How can a small protein grip a surface that is both greasy and charged? The site here, on a protein adenylyltransferase, sets aromatic and aliphatic side chains beside acidic ones, so a binder must cover the former without leaving the latter buried and unpaired.

The target sequence: MMKFNEIKQMLAEHKQELKDKFRVKEIGVFGSYIRGKETEKSDVDMLVEFYGPPGWEFIDLEDYLSNLIGVKVDLVMKTALKPRIGKHILREVQYI

The starting design, an 86-residue minibinder: QENREYYNRRLKLAKKLEEEGEDDDDDDIEVLVVRDPNGNPVLVALKIDPKDGIAFIYVVSKKGVRTLRMDLAEAEQMFERIRASQ

Predicted complex (target, then binder):
């Protein structure tokens, strides 16, 4: 089972590709993997912002990241954060 | 057969919605039958929840069902960009 530090390193190594191919403006990890409470069934929660509205890019990015990490990735758009829960996520998220 | 593939994907979506407790409100779900950029058949559904300004995009393929969460405006734009790609 991959740990957060390994995920962070893999994302950092591919940061330019995320920007160039998928139009990712900003990406970070939050949730159970940040808190060290992940299980073997845990998805990796990632917070993402694009330079513009995505199309197939969002789906392609989620597939790309899941294949890269080897664990299911759950992408959340930064703009989808609810005000109350969103504050907690923004406080804990670690951006790459 | 394409009809069988469509039926199987529709069934997967219905099961996913039932698991999330949303099956009773199916009339507010918009569904596209499309092909991804590689030509694979995909069912894409948009579920709008106006209470939170949040929407869900469900992508149903042979791999399973994926649920994407985003704000309503972004979800509608994504849904339309996928529709226009056909």
């Amino acid at each position: 089972m991959m740990k957060f530090n390994e995920i962070k390193q893999m994302l950092a190594e591919h940061k330019q590709e995320l920007k160039d191919k998928f139009r990712v403006k900003e990406i970070g990890v939050f949730g159970s993997y940040i808190r060290g409470k992940e299980t073997e069934k845990s998805d990796v929660d990632m917070l993402v912002e694009f330079y513009g509205p995505p199309g197939w890019e969002f789906i392609d990015l989620e597939d790309y990241l899941s294949n890269l990490i080897g664990v299911k990735v759950d992408l959340v758009m930064k703009t989808a954060l609810k005000p109350r829960i969103g504050k907690h996520i923004l406080r804990e998220v670690q951006y790459i | 057969q394409e009809n069988r593939e469509y039926y199987n994907r529709r069934l997967k979506l219905a099961k996913k919605l039932e698991e999330e407790g949303e099956d009773d409100d199916d009339d507010d779900i918009e569904v596209l039958v499309v092909r991804d950029p590689n030509g694979n058949p995909v069912l894409v559904a948009l579920k709008i929840d106006p209470k939170d300004g949040i929407a869900f995009i469900y992508v149903v393929s042979k791999k399973g069902v994926r649920t994407l969460r985003m704000d309503l405006a972004e979800a509608e734009q994504m849904f339309e960009r996928i529709r226009a790609s056909q």

All structures and binding outcomes here come from computation, and none has been measured. Residues belong to the binder unless marked as the target's. Each trial mutates the best design so far and is compared with it.

## Trial 1: Strand 2 and helix 2

Problem: Good or bad for predicted binding: Val42Ala + Glu74Asp?

Solution: Good, and both mutations are kept. Ala42 gives up valine's contact with target Trp56, but Val44 takes up packing there. The shorter Asp74 still hydrogen-bonds to target Thr79 and now rests against target Met77. Neither mutation can claim the credit alone.

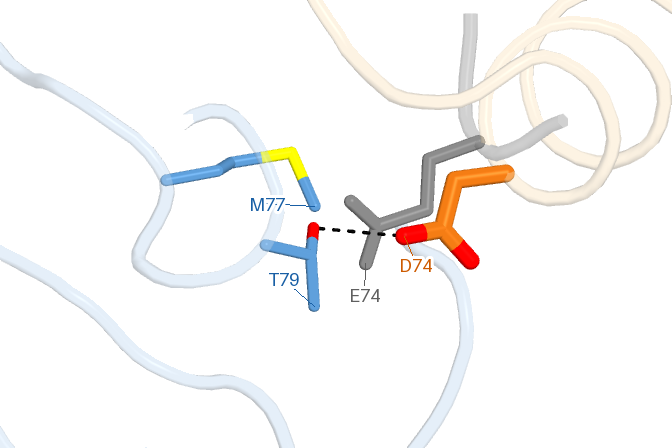
Glu74Asp by target Met77 and Thr79, with the old side chain gray, the new orange and the target blue. Only one of the repeated predictions is pictured each time, with dashes for its possible hydrogen bonds; the description keeps to bonds found in a majority of the models.

## Trial 2: Strands 1 and 2

Problem: Does Asp36Ile + Ala42Leu make this a weaker binder in the model?

Solution: Yes, far weaker. Asp36 lay against target Trp56, while Ala42 had no steady partner. The variant cannot be placed with confidence, so crowding of the tryptophan by two bulkier hydrocarbons is only a guess.

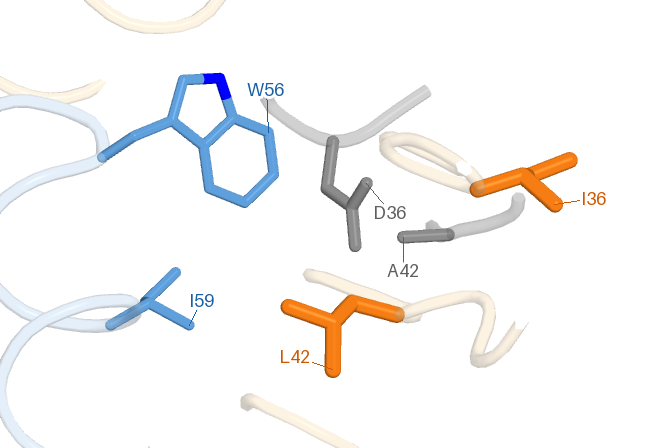
Asp36Ile + Ala42Leu near target Trp56 and Ile59.

## Trial 3: Strand 4

Problem: Would Leu68His be a predicted gain or loss for binding?

Solution: A large gain, and it is carried forward. Leucine only packed against target Phe58; histidine does that and also hydrogen-bonds to target Glu62. A compact polar ring plausibly suits this border between an aromatic and an acid.

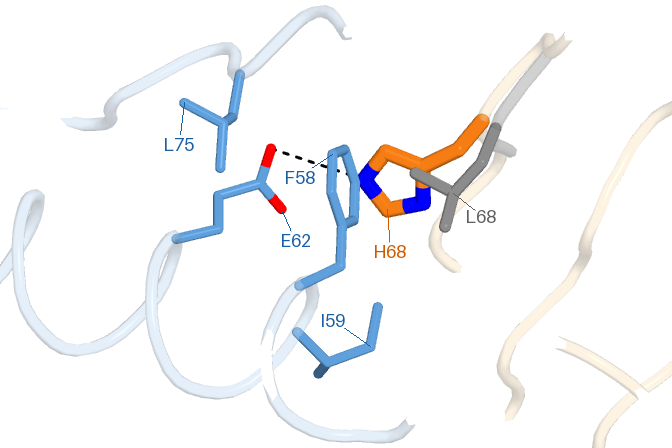
Leu68His among target Phe58, Ile59, Glu62 and Leu75.

## Trial 4: Position 70

Problem: Does Met70Gln give better predicted affinity than the best design so far?

Solution: No, much poorer. Methionine touched both target Phe58 and target Met77. Glutamine keeps only the first, and nearby Met78 shifts its contacts. An amide is probably a poor substitute for a flexible, nonpolar chain here.

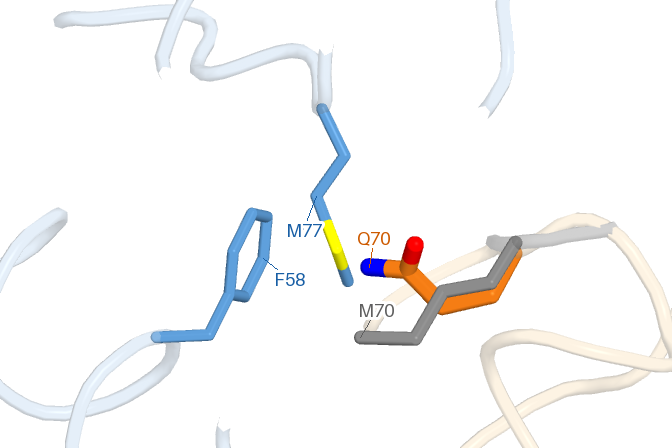
Met70Gln by target Phe58 and Met77, with the old binder overlaid on the new pose.

## Trial 5: Sheet and helix

Problem: Is the binder predicted to be better or worse with Val44Ala + Val59Gln + Ile82Tyr?

Solution: Much worse, with no trustworthy pose. Val44 covered target Trp56, Val59 met target Ile59, and Ile82 lay on target Gly55 and Trp56. Three nonpolar contacts change together, so this trial cannot apportion blame.

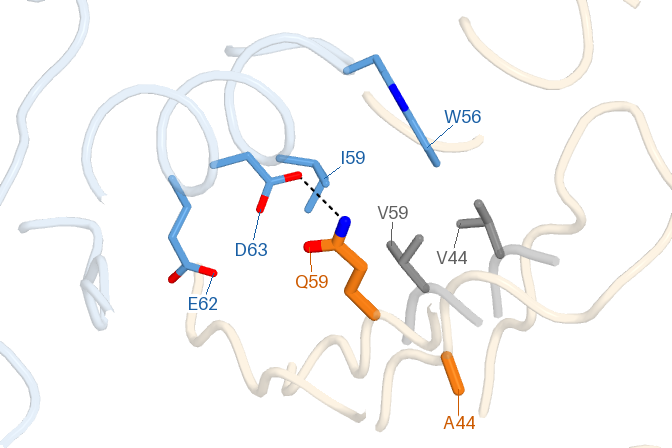
Val44Ala + Val59Gln near target Trp56, Ile59, Glu62 and Asp63.

## Trial 6: Helix 1 and strand 3

Problem: Good or bad for modelled binding: Lys15Leu + Tyr58Phe?

Solution: Bad. Neither position steadily touches the target, before or after. The salt bridge from Lys63 to target Asp63 disappears, but the contacts do not explain why.

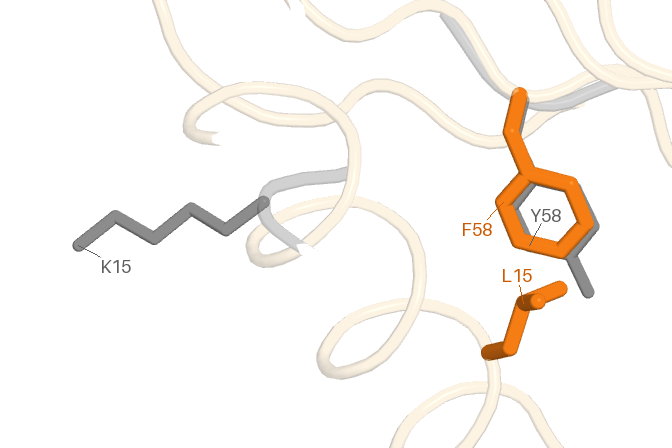
Lys15Leu + Tyr58Phe, with the old binder overlaid on the new pose and no target residue close enough to draw.

## Trial 7: A loop and strand 4

Problem: Is Glu22Val + Asp71Thr expected to weaken binding?

Solution: No, it is about equivalent, and the pair is not kept. Position 22 stays clear of the target. Asp71 only grazed target Thr79 and Ala80; Thr71 settles against the former, and Arg69 gains a hydrogen bond to the latter's backbone. Extra contacts need not bring an advantage.

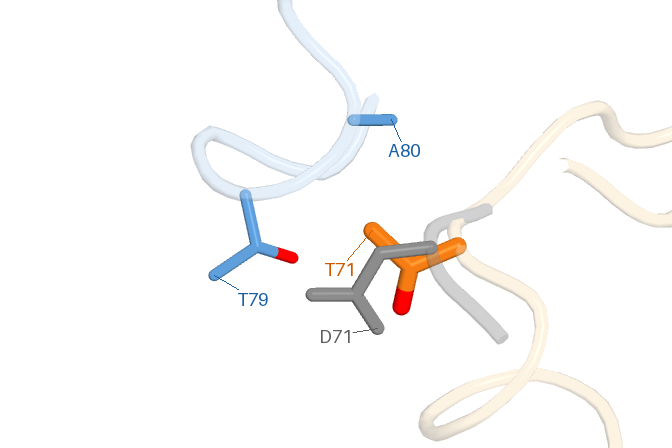
Asp71Thr beside target Thr79 and Ala80.

## Trial 8: Positions 63, 68 and 70

Problem: Would Lys63His + His68Tyr + Met70Val be a computed gain or loss?

Solution: A large loss. His63 drops lysine's salt bridge to target Asp63. Tyr68 spreads over target Phe58, Ile59 and Glu62 but lacks histidine's hydrogen bond, and the short Val70 scarcely reaches target Phe58 and Met77. Any of these could contribute.

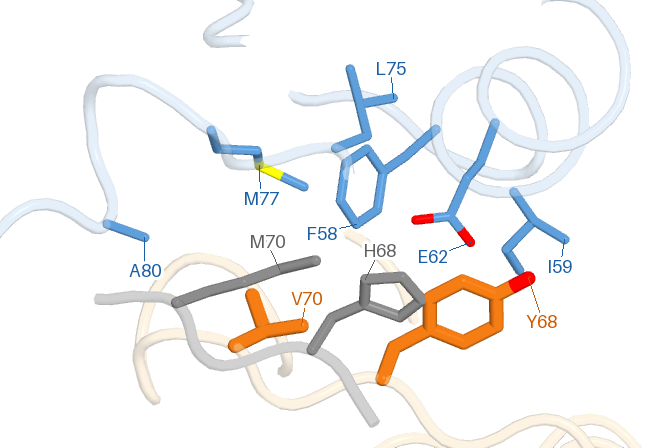
His68Tyr + Met70Val amid target Phe58, Ile59, Glu62, Leu75, Met77 and Ala80.

## Trial 9: Position 36

Problem: Does Asp36Asn improve predicted affinity?

Solution: No, it is poorer. Acid and amide are nearly the same size, and both lie against target Trp56, so the contacts leave this loss unexplained.

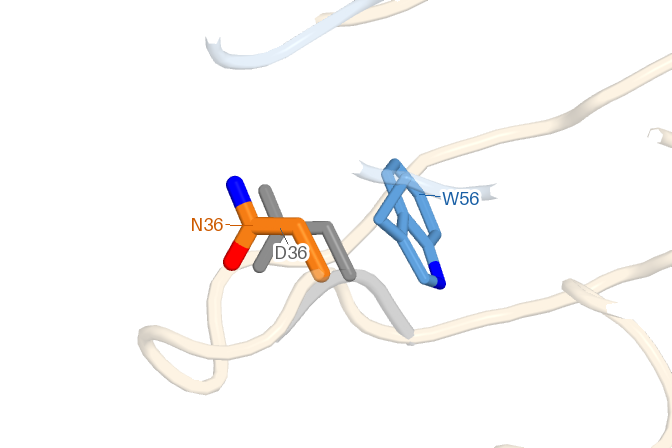
Asp36Asn against target Trp56.

## Trial 10: Positions 66 and 74

Problem: Does Arg66Tyr + Asp74Gln make a better or a worse binder in the model?

Solution: A far worse one, with no dependable pose. Arg66 formed salt bridges with target Glu62 and Asp63, which neutral tyrosine cannot do. Asp74, the partner of target Met77 and Thr79, changes too, so the lost positive charge is only one suspect.

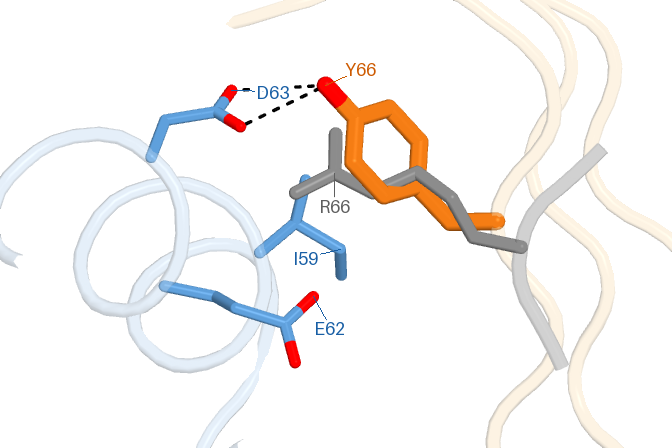
Arg66Tyr near target Ile59, Glu62 and Asp63.

## Trial 11: Positions 35, 66 and 74

Problem: Good or bad for predicted binding: Arg35Ile + Arg66Leu + Asp74His?

Solution: Very bad, and the placement is uncertain. Arg35 only brushed target Trp56, so the likelier costs are Arg66's salt bridges and Asp74's hydrogen bond. Those two positions again change together and cannot be separated.

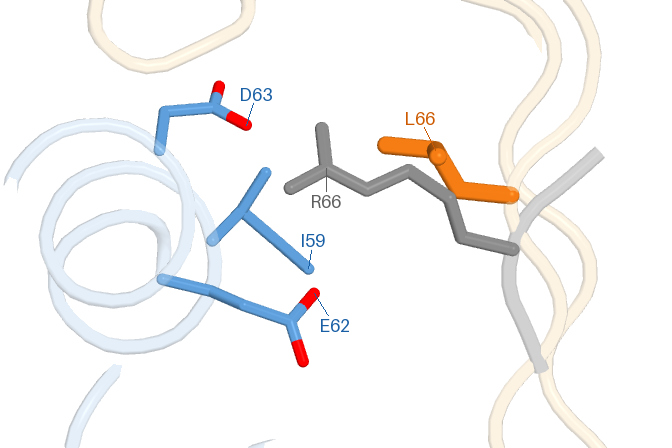
Arg66Leu near target Ile59, Glu62 and Asp63, overlaid on the earlier design's pose.

## Trial 12: Positions 68, 77 and 81

Problem: Is His68Phe + Gln77Tyr + Arg81Met predicted to make a weaker binder?

Solution: Yes, much weaker. Phe68 packs against target Phe58 and Ile59 but cannot hydrogen-bond to target Glu62. Tyr77, like glutamine, touches target Pro53. Met81 loses arginine's hydrogen bond to that proline's backbone and hardly meets target Gly55, while Val44 leaves target Trp56. The two missing hydrogen bonds are plausible causes.

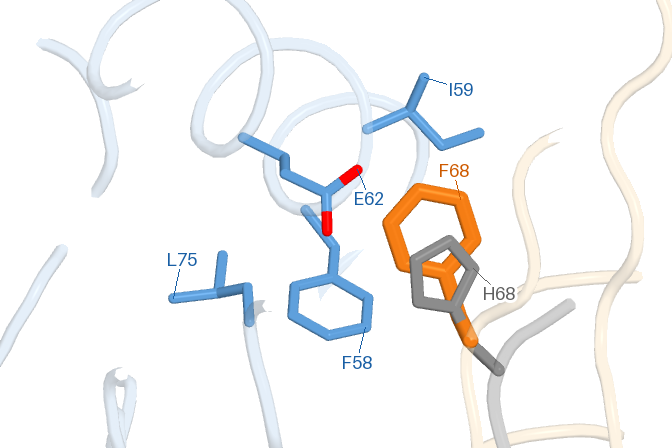
His68Phe among target Phe58, Ile59, Glu62 and Leu75.

## Trial 13: Strand 1

Problem: Would Asp36Thr be a gain or a loss for modelled binding?

Solution: Neither, and Asp36 stays. Threonine maintains the contact with target Trp56, so a negative charge seems unnecessary here, and lost charge alone cannot explain asparagine's result. Lys63's salt bridge to target Asp63 also vanishes without evident cost.

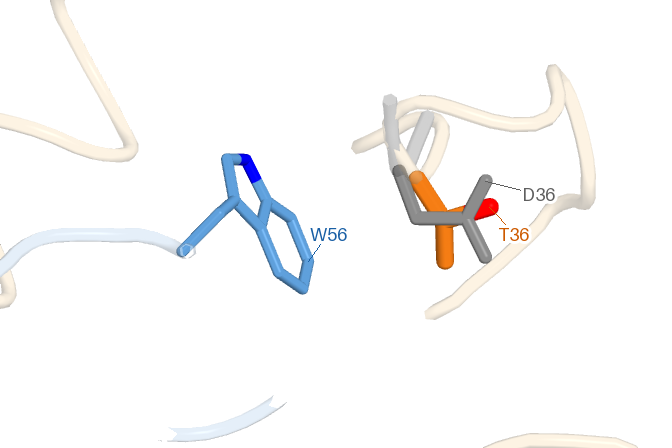
Asp36Thr against target Trp56.

## Trial 14: Position 68

Problem: Does His68Tyr alone give better computed affinity?

Solution: No, poorer. Tyrosine keeps the contact with target Phe58, adds target Ile59, and this time hydrogen-bonds to target Glu62. However, Met70 loses target Phe58, and Lys63 loses its salt bridge. The larger ring may displace its neighbor, suggesting that size matters alongside hydrogen bonding.

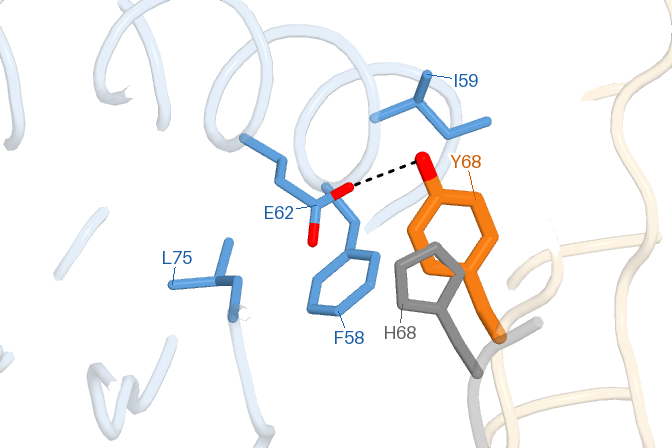
His68Tyr among target Phe58, Ile59, Glu62 and Leu75.

## Trial 15: Position 34

Problem: Is the binder expected to be better or worse with Val34Ile?

Solution: Far worse. Both side chains pack against target Trp56, and Arg69 even gains a hydrogen bond to the backbone of target Ala80. The contacts offer no explanation, though the fit may be too snug for another carbon.

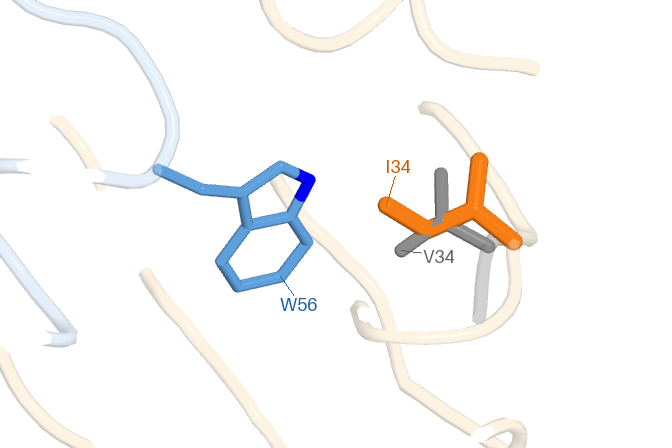
Val34Ile against target Trp56.

## Trial 16: Positions 63 and 81

Problem: Good or bad for computed binding: Lys63Arg + Arg81Trp?

Solution: Very bad, with no reliable pose. Arg63 retains the charge that paired with target Asp63. The more drastic change puts a rigid indole where Arg81 lay along target Pro53 and Gly55 and hydrogen-bonded to the backbone. That is the likelier cause, though it is not isolated.

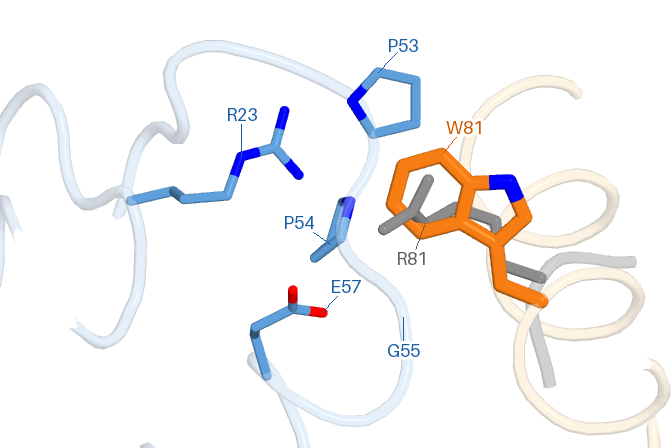
Arg81Trp near target Arg23, Pro53, Pro54, Gly55 and Glu57.

## Trial 17: Positions 37 and 81

Problem: Does Pro37Phe + Arg81Met weaken predicted binding?

Solution: Yes, greatly, and the model cannot settle on a pose. Pro37 rested on target Trp56 and may also shape its own loop. Methionine removes Arg81's charge, which sat near the like charge of target Arg23, but also its hydrogen bond. Either mutation could be responsible.

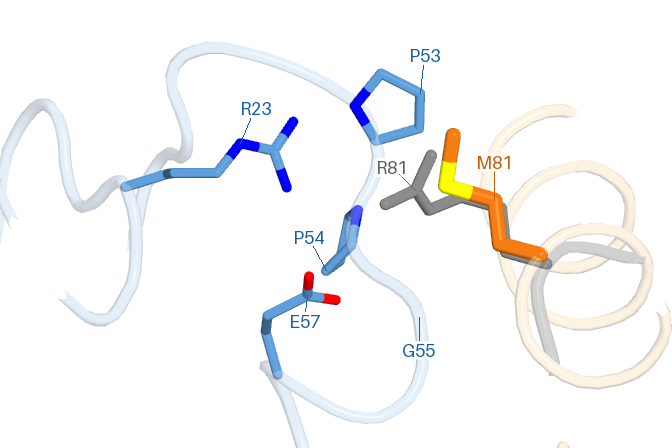
Arg81Met near target Arg23, Pro53, Pro54, Gly55 and Glu57, overlaid on the earlier design's pose.

## Trial 18: Position 82

Problem: Would Ile82Tyr alone be a predicted gain or loss?

Solution: A large loss, leaving no credible pose. Isoleucine fitted against target Gly55 and Trp56, where the helix probably comes too close to admit a phenol ring. This mutation could by itself account for trial 5.

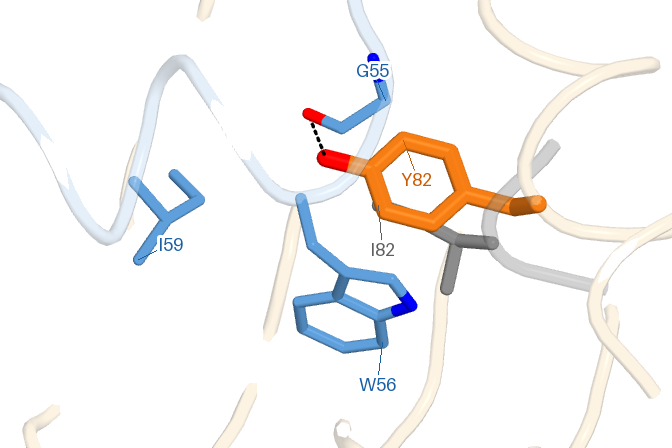
Ile82Tyr near target Gly55, Trp56 and Ile59.

## Trial 19: Helix 1 and the sheet

Problem: Does Lys12Glu + Ala42Val + Ser61Arg give better predicted affinity than the best design so far?

Solution: Yes, better, and all three are kept. Position 12 stays off the target. The restored Val42 takes over from Val44 against target Trp56. Arg61 forms a salt bridge with target Asp63, where serine had no steady contact. Arg66 trades that acid for target Asp74, coming near the positive target Lys72, and Asp71 settles on target Thr79. Broader charge pairing may help, but no mutation is tested alone.

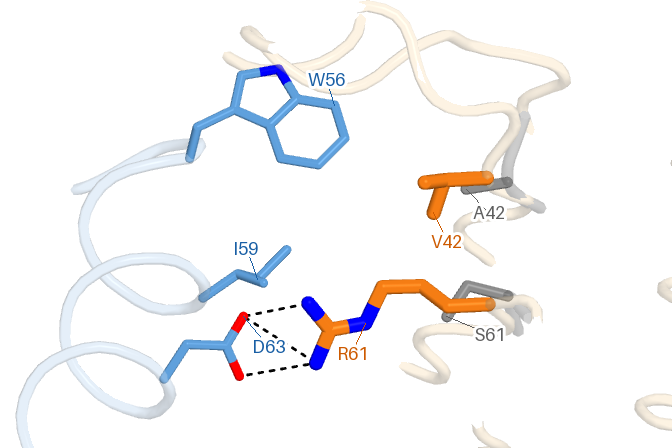
Ala42Val + Ser61Arg near target Trp56, Ile59 and Asp63.

## What the target wants

The best design overall is that of trial 19, differing from the start by Lys12Glu + Ser61Arg + Leu68His + Glu74Asp. It has a confidently modelled interface and is predicted to bind far better than the starting design.

Its sequence: QENREYYNRRLELAKKLEEEGEDDDDDDIEVLVVRDPNGNPVLVALKIDPKDGIAFIYVVRKKGVRTHRMDLADAEQMFERIRASQ

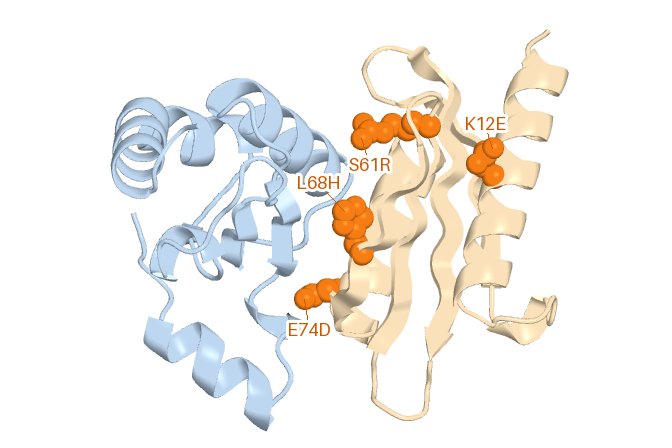
The final complex, with the target pale blue, the binder pale orange and side chains that differ from the start as orange spheres.

The predictions favor a close-fitting cradle for target Trp56, built from Val34, Pro37, Val42 and Ile82, with aspartate or threonine at 36 and a hydrogen bond from Ser85. Next to it, nonpolar Val59, Met70 and Met78 cover target Phe58, Ile59 and Met77. At 68 they favor compact, polar histidine, although its hydrogen bond to target Glu62 is absent from the final model.

Around this core, the favored design offers positive side chains at 61, 63 and 66 to target Glu62, Asp63 and Asp74. Its own Asp74 hydrogen-bonds to target Thr79, and Arg81 to the backbone of target Pro53. Support for these polar positions is less direct, since they change only in combination.

The predictions argue against added bulk at 34 or 82, tyrosine at 68, and an amide at 36 or 70, and they caution against replacing Arg66 or Arg81.